Designing a minibinder against NAD(P)H dehydrogenase (quinone)

Our target is NAD(P)H dehydrogenase (quinone) from Pentapetalae, possibly just one domain of it.

Target sequence: MATKVYIVYYSMYGHVEKLAEEIKRGAASVEGVEAKLWQVPETLPDEVLGKMSAPPKSDIQIITPGELAEADGFVFGFPTRFGMMAAQFKAFLDATGGLWRTQQLAGKPAGIFYSTGSQGGGQETKLLR

Starting binder: EEKTKEITFRLKGDEDRRELYRKVGKIIIETFKEAIENGITFLTFEIEEHDDGTLTLKITWEN

Modelled complex:
Amino acid sequence: MATKVYIVYYSMYGHVEKLAEEIKRGAASVEGVEAKLWQVPETLPDEVLGKMSAPPKSDIQIITPGELAEADGFVFGFPTRFGMMAAQFKAFLDATGGLWRTQQLAGKPAGIFYSTGSQGGGQETKLLR
Amino acid sequence: EEKTKEITFRLKGDEDRRELYRKVGKIIIETFKEAIENGITFLTFEIEEHDDGTLTLKITWEN
């Protein structure tokens, strides 16, 4: 039986999404792992996203807290801004209620991934395209 | 005790950034699976992208 790993991410400009997609594709070469890819719900209004020049969200399925029980383990991804977790990902964690903090998903391992750019170049602003 | 491992990935030949991400992704998933098998319950995967096109994966865990 394969280990079911849910890859769960937030991405505004597509960079974390590209990384998450490639993590899922990399998982296909790992024996005994079945990976599913999920995005967290957006919390910003369309008007705000438009002013921020955010591209449209992809068709990747949106996770709800109930679906966390189906996985054997989780890998969570989010953009960093000045070393901070994206508010949309924090909102998702808060919506799990006590599940994450109380480990009601007890015995289920988790990892986080995030990307940092080079310090000198504004590289993160180029990751949009 | 906190443990850390770093791996640097470099593009070879005509490889592009997507290929780097896929190599990193394979290692993340392999490491995660192995960690589960050894009783590790939490890991951090920090991915630093450098201007020269290389990528460093820093893996942190406790046990």
């Amino acid at each position: 039986m394969a280990t079911k790993v849910y890859i769960v991410y937030y991405s505004m400009y597509g960079h974390v999404e590209k990384l998450a997609e490639e993590i899922k594709r990399g998982a296909a070469s790992v024996e005994g792992v079945e990976a599913k890819l999920w995005q967290v719900p957006e919390t910003l209004p369309d008007e705000v996203l438009g002013k921020m020049s955010a591209p449209p969200k992809s068709d990747i399925q949106i996770i709800t807290p109930g679906e966390l029980a189906e996985a054997d383990g989780f890998v969570f991804g989010f953009p960093t801004r000045f070393g901070m977790m994206a508010a949309q990902f924090k909102a998702f964690l808060d919506a799990t209620g006590g599940l994450w903090r109380t480990q009601q998903l007890a015995g289920k391992p988790a990892g986080i991934f995030y990307s940092t750019g080079s310090q000198g170049g504004g590289q993160e602003t180029k990751l949009l395209r | 005790e906190e443990k850390t491992k770093e791996i640097t990935f470099r593009l070879k030949g005509d490889e592009d950034r997507r290929e780097l991400y896929r190599k990193v992704g394979k290692i993340i998933i392999e490491t995660f699976k192995e960690a589960i098998e050894n009783g590790i319950t939490f890991l951090t995967f920090e991915i630093e992208e450098h201007d020269d096109g290389t990528l460093t994966l820093k893996i942190t865990w406790e046990n």

Every structure and binding outcome here comes from prediction, and none has been measured.

We begin with F32M and D51S. The binder's helical Phe32 lies against the target's Val5, Gly73, Phe74, Val75, Pro109 and Ala110, while its loop residue Asp51 hydrogen-bonds to the target's Ser118. The predicted effect of the pair on binding is neutral. Methionine keeps much of the hydrophobic contact, and Ser51 finds no lasting partner. The binder's Ile36 reaches the target's Thr3 and Asp72, which may compensate. The starting binder remains the running best.

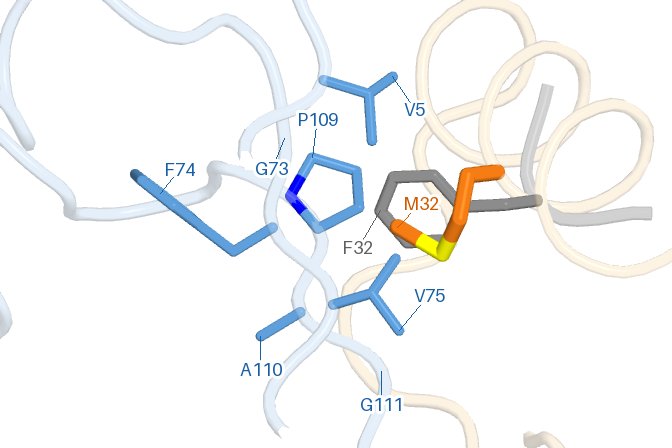
F32M beside the target's Val5, Phe74, Val75 and Pro109, with the old side chain gray, the new one orange and target residues blue. Throughout, dashed lines are the polar contacts of just the one model drawn; the discussion ignores those that don't recur across predictions.

Next is G25D, at a helical glycine that only grazes the target's Glu22, Ile23 and Gly26. Introducing it sharply lowers the binder's predicted affinity. No reliable pose emerges, so we have no new contacts to read. Probably there is little room here, and a carboxylate beside the target's Glu22 would add repulsion.

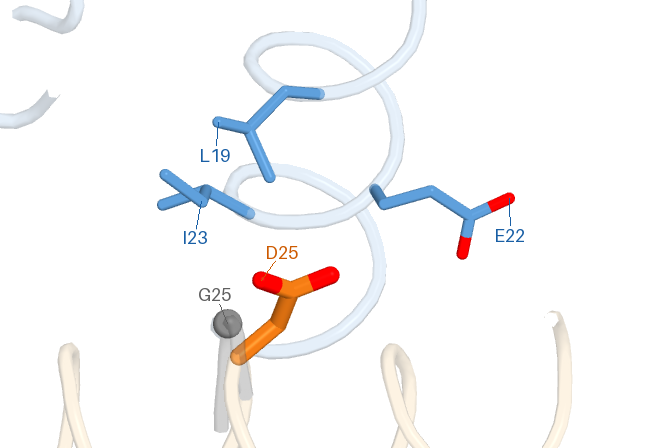
G25D with the target's Leu19, Glu22 and Ile23.

H50E changes a histidine at the end of the binder's second strand that just brushes the target's Ser118. Once it is made, the modelled interaction is undermined. Glu50 makes no steady contact, and neighboring Glu49 loses hydrogen bonds to the target's His15, Ser115 and Thr116. The added negative charge may unsettle this already acidic end of the strand.

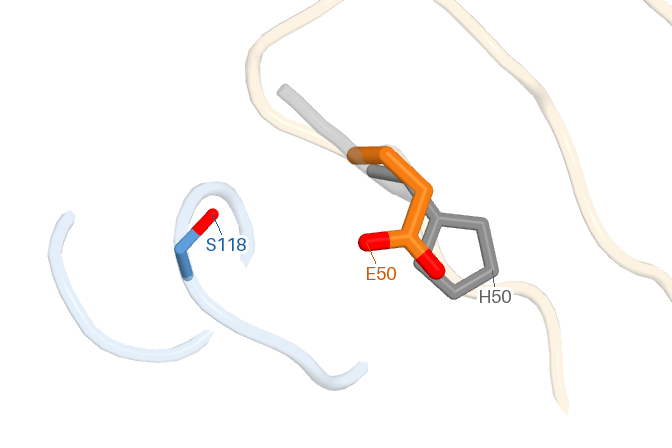
H50E with the target's Ser118.

Now take R18N and I28V, both in the binder's helix, where Arg18 rests on the target's Glu22 and Ile28 on its Ile23. The predicted call is worse. Asn18 still meets Glu22 but offers it no positive charge, and the shorter Val28 hardly reaches Ile23. Either loss could be responsible.

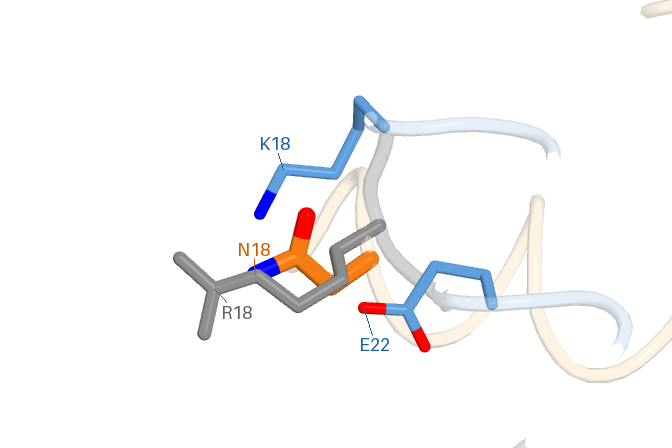
R18N with the target's Lys18 and Glu22.

Our next design pairs Y21R with E48Q. The binder's helical Tyr21 lies against the target's Lys18, Leu19 and Glu22, and its strand residue Glu48 skims Thr116. The computed effect on binding is positive. Arg21 keeps contact with Leu19 and Glu22, and Gln48 remains peripheral. A positive charge near the target's Glu22 may help, as may removing an acid from the strand, but we cannot separate the two. Both edits go forward in the new running best.

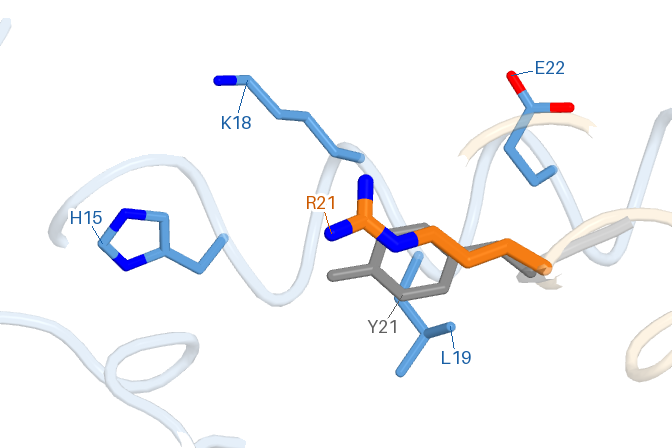
Y21R with the target's His15, Lys18, Leu19 and Glu22.

With G25I we return to the glycine facing the target's Glu22, Ile23 and Gly26. Introducing isoleucine greatly lowers predicted affinity. It does press against those residues, but the pose shifts, and although the binder's Arg21 gains a salt bridge to the target's Glu22, its Arg22 loses one. Since acidic and hydrophobic replacements both fare badly, I infer that the helices approach too closely here for a side chain of this size.

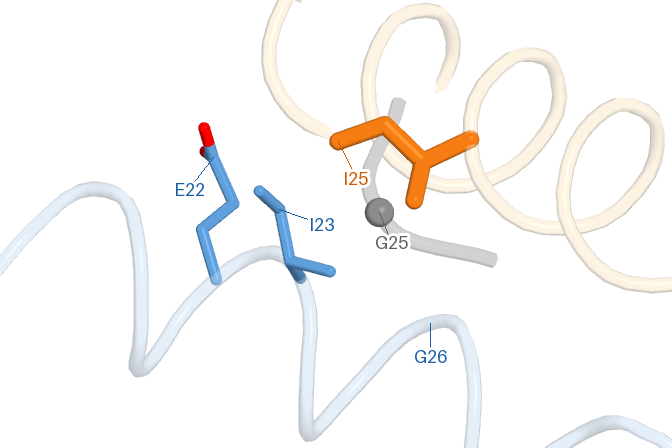
G25I with the target's Glu22, Ile23 and Gly26.

F45I sits in the binder's second strand, where Phe45 pairs its backbone with the target's Ile112 and Tyr114 and lays its ring on Phe113. With this edit made, the predicted interaction is weakened. Ile45 keeps the pairing and touches Ile112 and Phe113, but the binder's helix loses contacts with the target's Glu22, Arg25 and Gly26. Perhaps the larger ring fills the space beside the helix in a way that seats it better.

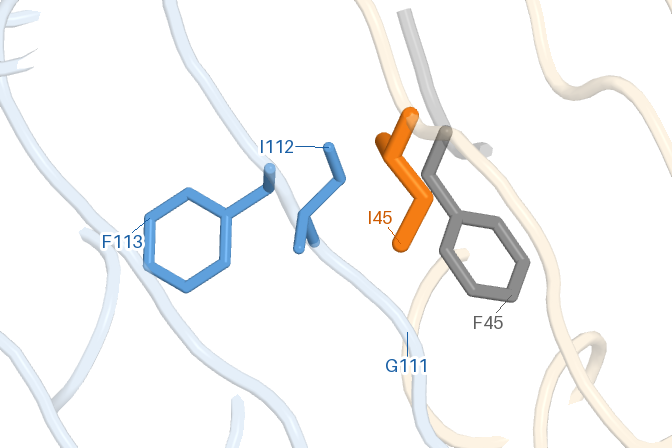
F45I with the target's Gly111, Ile112 and Phe113.

I28A trims the helical isoleucine that leans on the target's Ile23. Here the prediction comes out worse. Ala28 has no stable contact, the pose moves, and the binder's Ile29 leaves Ile23 while its Phe32 leaves Val5 and Val75. Ile28 seems to brace this hydrophobic cluster, which also fits the earlier result with valine.

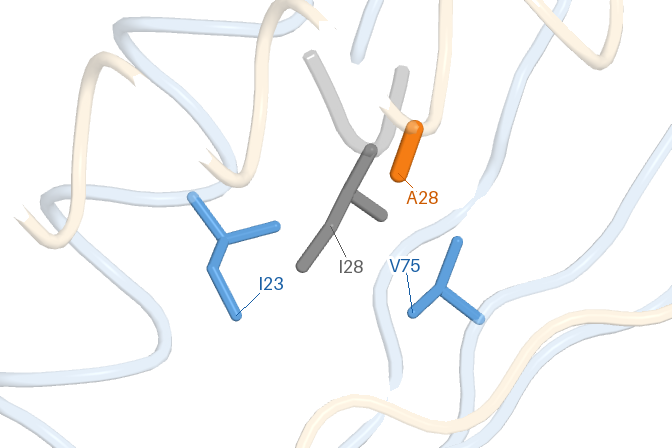
I28A with the target's Ile23 and Val75.

Consider R21F with E49V. The binder's Arg21 touches the target's Leu19 and Glu22, and its strand residue Glu49 lightly meets Thr116, Gly117 and Ser118. The predicted effect on binding is strongly negative. Phe21 turns toward Leu19, Ile23 and Phe113, and Val49 bonds through its backbone to Tyr114 and Thr116. The binder has shifted, pulling its Ile28 and Ile29 off Ile23 and its Phe32 off Val75. The new contacts apparently come at the expense of better ones, though either edit could drive the movement.

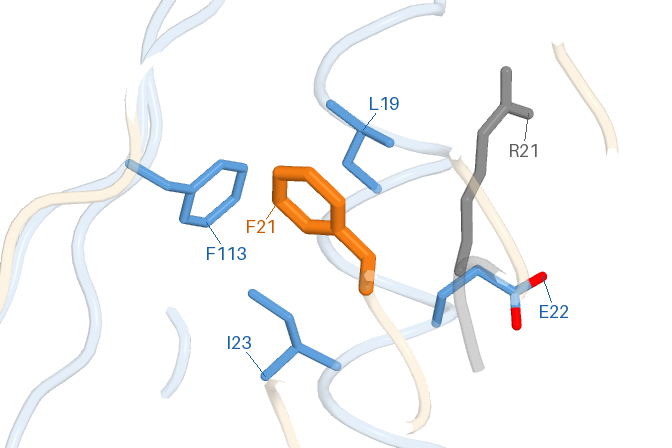
R21F with the target's Leu19, Glu22, Ile23 and Phe113.

R22E and E30N both lie in the helix. The binder's Arg22 forms a salt bridge with the target's Glu22 while sitting near its like-charged Arg25, and the binder's Glu30 rests on Val30. Introducing the pair cuts predicted affinity steeply. The new glutamate bridges to Arg25 instead, and Asn30 stays on Val30. I suspect the cost is placing an acid near the target's Glu22, but the asparagine may contribute.

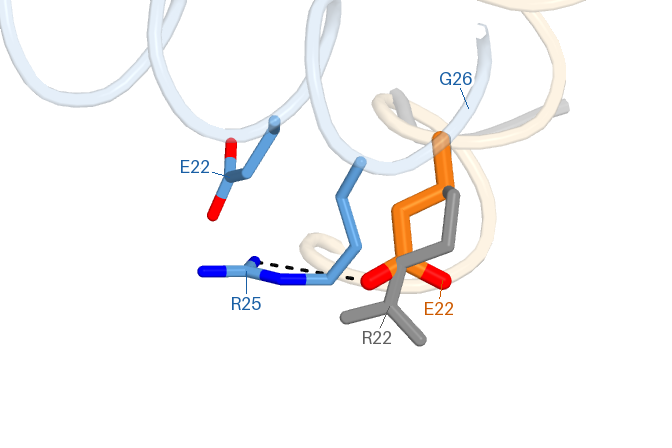
R22E with the target's Glu22, Arg25 and Gly26.

Then come F32Q and F42I. The binder's Phe32 covers the target patch around Val5, Val75 and Pro109, and its strand residue Phe42 lies on Ala110 and Ile112. Once they are made, the modelled interaction is about as strong as in the running best. Gln32 hydrogen-bonds to the backbone of the target's Phe74 and Pro109, while Ile42 loses contact and the binder's Thr41 and Leu43 unpair from Ala110. The glutamine's bonds may offset those losses. We keep the running best.

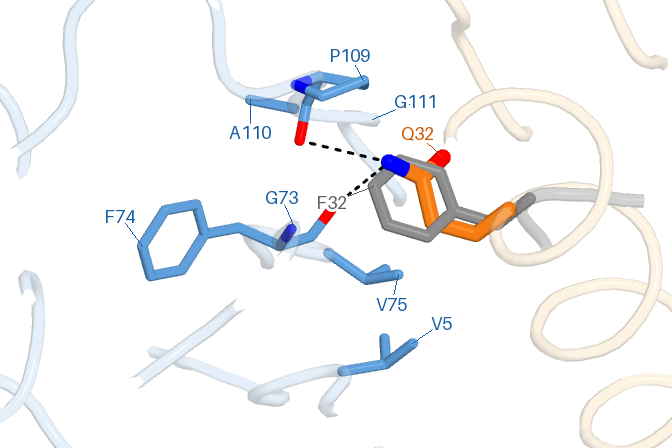
F32Q with the target's Val5, Phe74, Val75 and Pro109.

F32A, on its own, removes the ring from that same target patch. The computed call is worse. Ala32 scarcely reaches Val5 and Val75. The binder's Ile28, Ile29 and Ile36 pick up contacts nearby, but these probably cannot replace the surface that the ring buried.

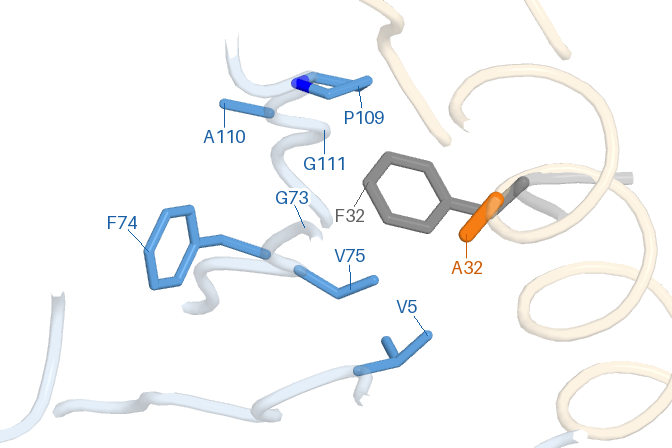
F32A with the target's Val5, Val75, Pro109 and Ala110.

F32H puts a different ring where phenylalanine meets the target's Val5, Val75 and their neighbors. Its predicted effect on binding is severely negative. His32 keeps most of the contacts and hydrogen-bonds to the backbone of Phe74, while the binder's Ile47 loses a bond to Ser115. The contacts hardly explain so large a drop. Perhaps a rigid polar ring cannot satisfy its buried nitrogens as a flexible glutamine can satisfy its amide.

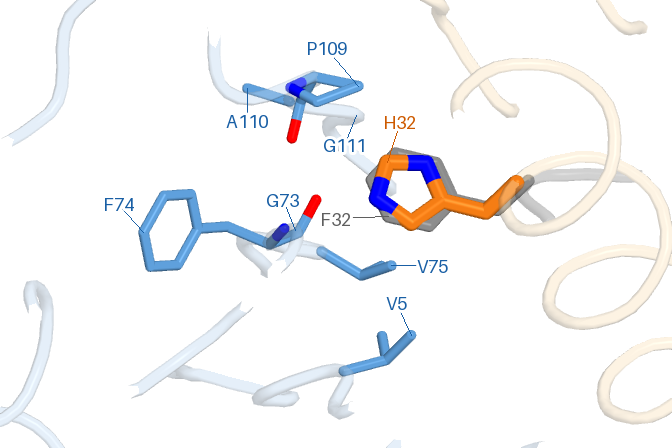
F32H with the target's Val5, Phe74, Val75 and Pro109.

R22S replaces the binder arginine that bridges to the target's Glu22 and lies along Arg25. Introducing serine lowers the expected affinity. It makes only glancing contact with Glu22, Arg25 and Gly26. Together with the glutamate result, this suggests that a long, positive side chain is worth having despite the target's nearby arginine.

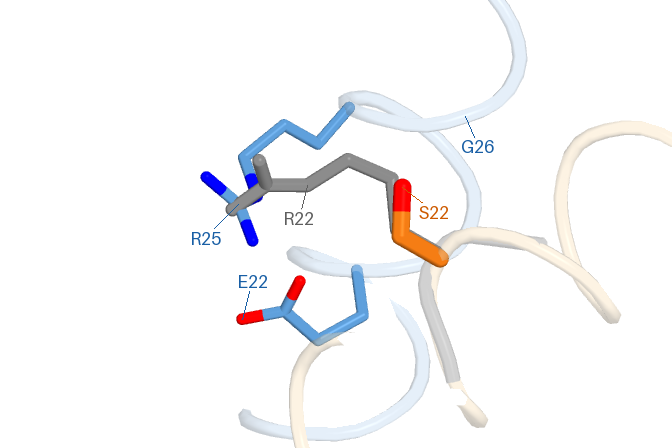
R22S with the target's Glu22, Arg25 and Gly26.

I47L swaps one isomer for another in the binder's strand. Ile47 touches the target's Leu19 and makes backbone hydrogen bonds to Tyr114, Ser115 and Thr116. Once the edit is made, the predicted interaction is strengthened. Leu47 stays paired with Tyr114 and Thr116 but now lies against Ser115 and Leu127. The pose shifts, bringing the binder's Arg17 onto Leu127 and moving its Arg21 from Leu19 and Glu22 to Lys18. Leucine branches farther from the backbone, which may let the target's tail settle against the binder. I47L joins the running best.

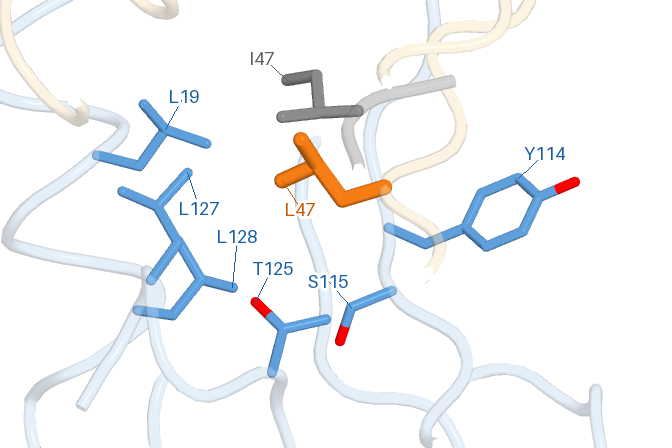
I47L with the target's Leu19, Tyr114, Ser115 and Leu127.

T41P and D51K lie in the loops flanking that strand. The binder's Thr41 pairs its backbone with the target's Ala110, and its Asp51 now only brushes Ser118. The predicted verdict is worse. Pro41 and Lys51 merely graze the target's Gly107 and Gly117, respectively. Proline has no amide hydrogen and restricts the backbone, so the lost pairing is a plausible cause, although the lysine may share the blame.

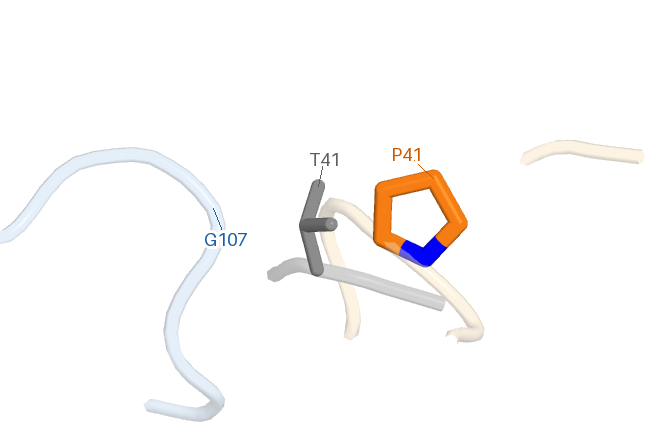
T41P near the target's Gly107, with the old binder laid onto the new pose.

We now see F32M alone, in a binder whose Phe32 reaches the target's Gly111 as well as its earlier partners. The modelled effect on binding is negative. Met32 retains Val75, Pro109 and Ala110 but gives up Val5, Gly73, Phe74 and Gly111. A slender chain probably covers this broad patch less well than a ring. The earlier neutral result came with D51S and in a different background, either of which could have masked the cost.

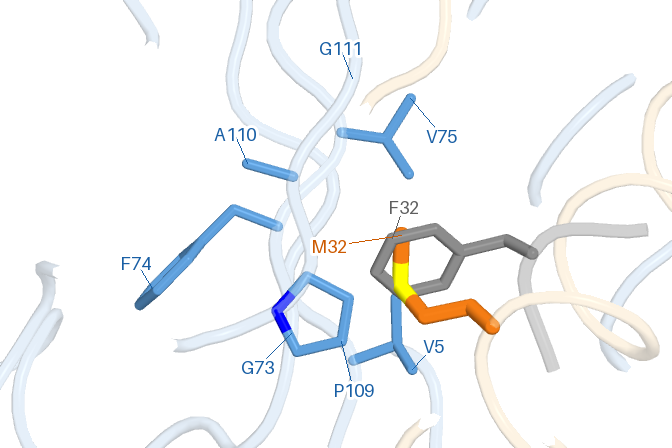
F32M with the target's Val5, Val75, Pro109 and Gly111.

T44I and L47I both change the binder's strand, where Thr44 lies on the target's Ile112 and Tyr114, and Leu47 on Ser115 and Leu127. Introducing them lowers predicted affinity. Ile44 keeps the threonine's partners, while Ile47 returns to Leu19, and both it and the binder's Arg17 let go of Leu127. This reverses the change we saw with I47L alone, making position 47 the likely cause, though Ile44 may add to it.

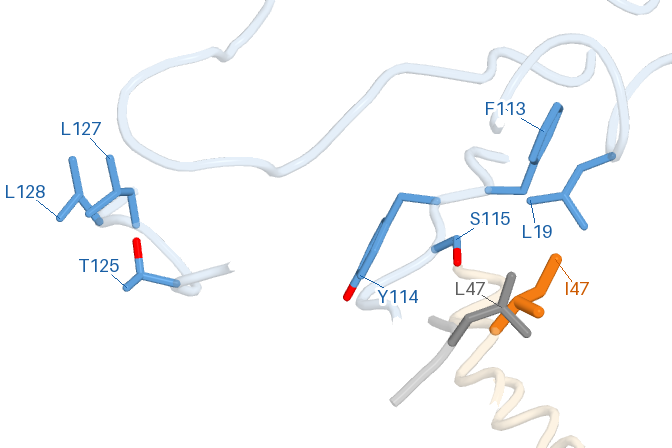
L47I with the target's Leu19, Tyr114, Ser115 and Leu127.

F32M and T44I together alter the binder's ring on the target's Val75 patch and its threonine on Ile112 and Tyr114. With both made, the modelled interaction is badly undermined. The pose shifts, Met32 holds only Val5, Gly73 and Pro109, and Ile44 leaves its partners to skim Ala110. The binder's Arg17 also loses Leu127. Since methionine alone costs less, Ile44 appears to deepen the damage in this setting, perhaps by letting the strand slip.

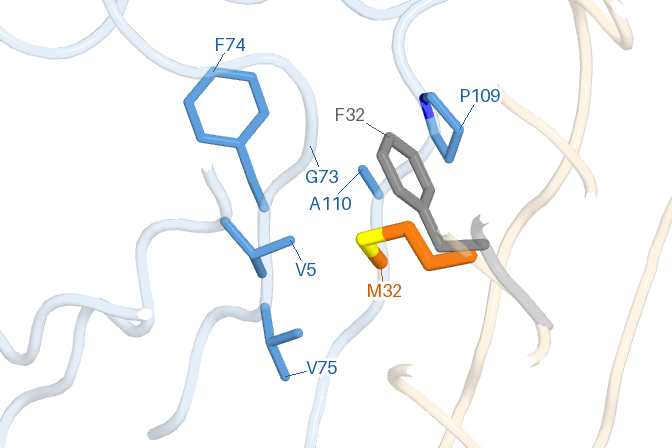
F32M with the target's Val5, Gly73, Val75 and Pro109, the old binder laid onto the new pose.

The best design overall carries Y21R, E48Q and I47L. It is predicted to bind better than the starting binder, with a confidently modelled interface.

Its sequence: EEKTKEITFRLKGDEDRRELRRKVGKIIIETFKEAIENGITFLTFELQEHDDGTLTLKITWEN

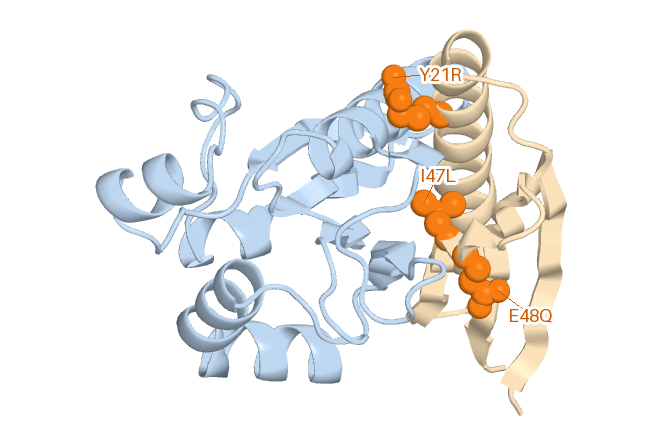
The whole final complex, with the target pale blue, the binder pale orange and the side chains that differ from the start as orange spheres.

So what does this target want? The predictions favor a binder strand that extends the target's sheet, with the backbones of binder residues 41, 43, 45, 47 and 49 pairing along the target's Ala110 to Thr116. Along that strand they prefer phenylalanine at 45, against the target's Phe113, and leucine at 47, reaching its Leu127. Histidine at 50 does better than glutamate, and proline at 41 and isoleucine at 44 are suspect, though each appears only alongside another edit.

In the binder's helix, the predictions favor glycine at 25, a full-length isoleucine at 28 against the target's Ile23, and phenylalanine at 32 across the Val5, Val75 and Pro109 patch. Glutamine at 32 is tolerated in one combination, whereas alanine, methionine alone and especially histidine lose ground. Arginine is preferred at 22, facing the target's Glu22, and arginine at 21 is favored in company with glutamine at 48. Above all, the predictions warn against adding bulk at 25, stripping the charge from 22, or gaining new contacts by dislodging the hydrophobic cluster of binder residues 28, 29 and 32.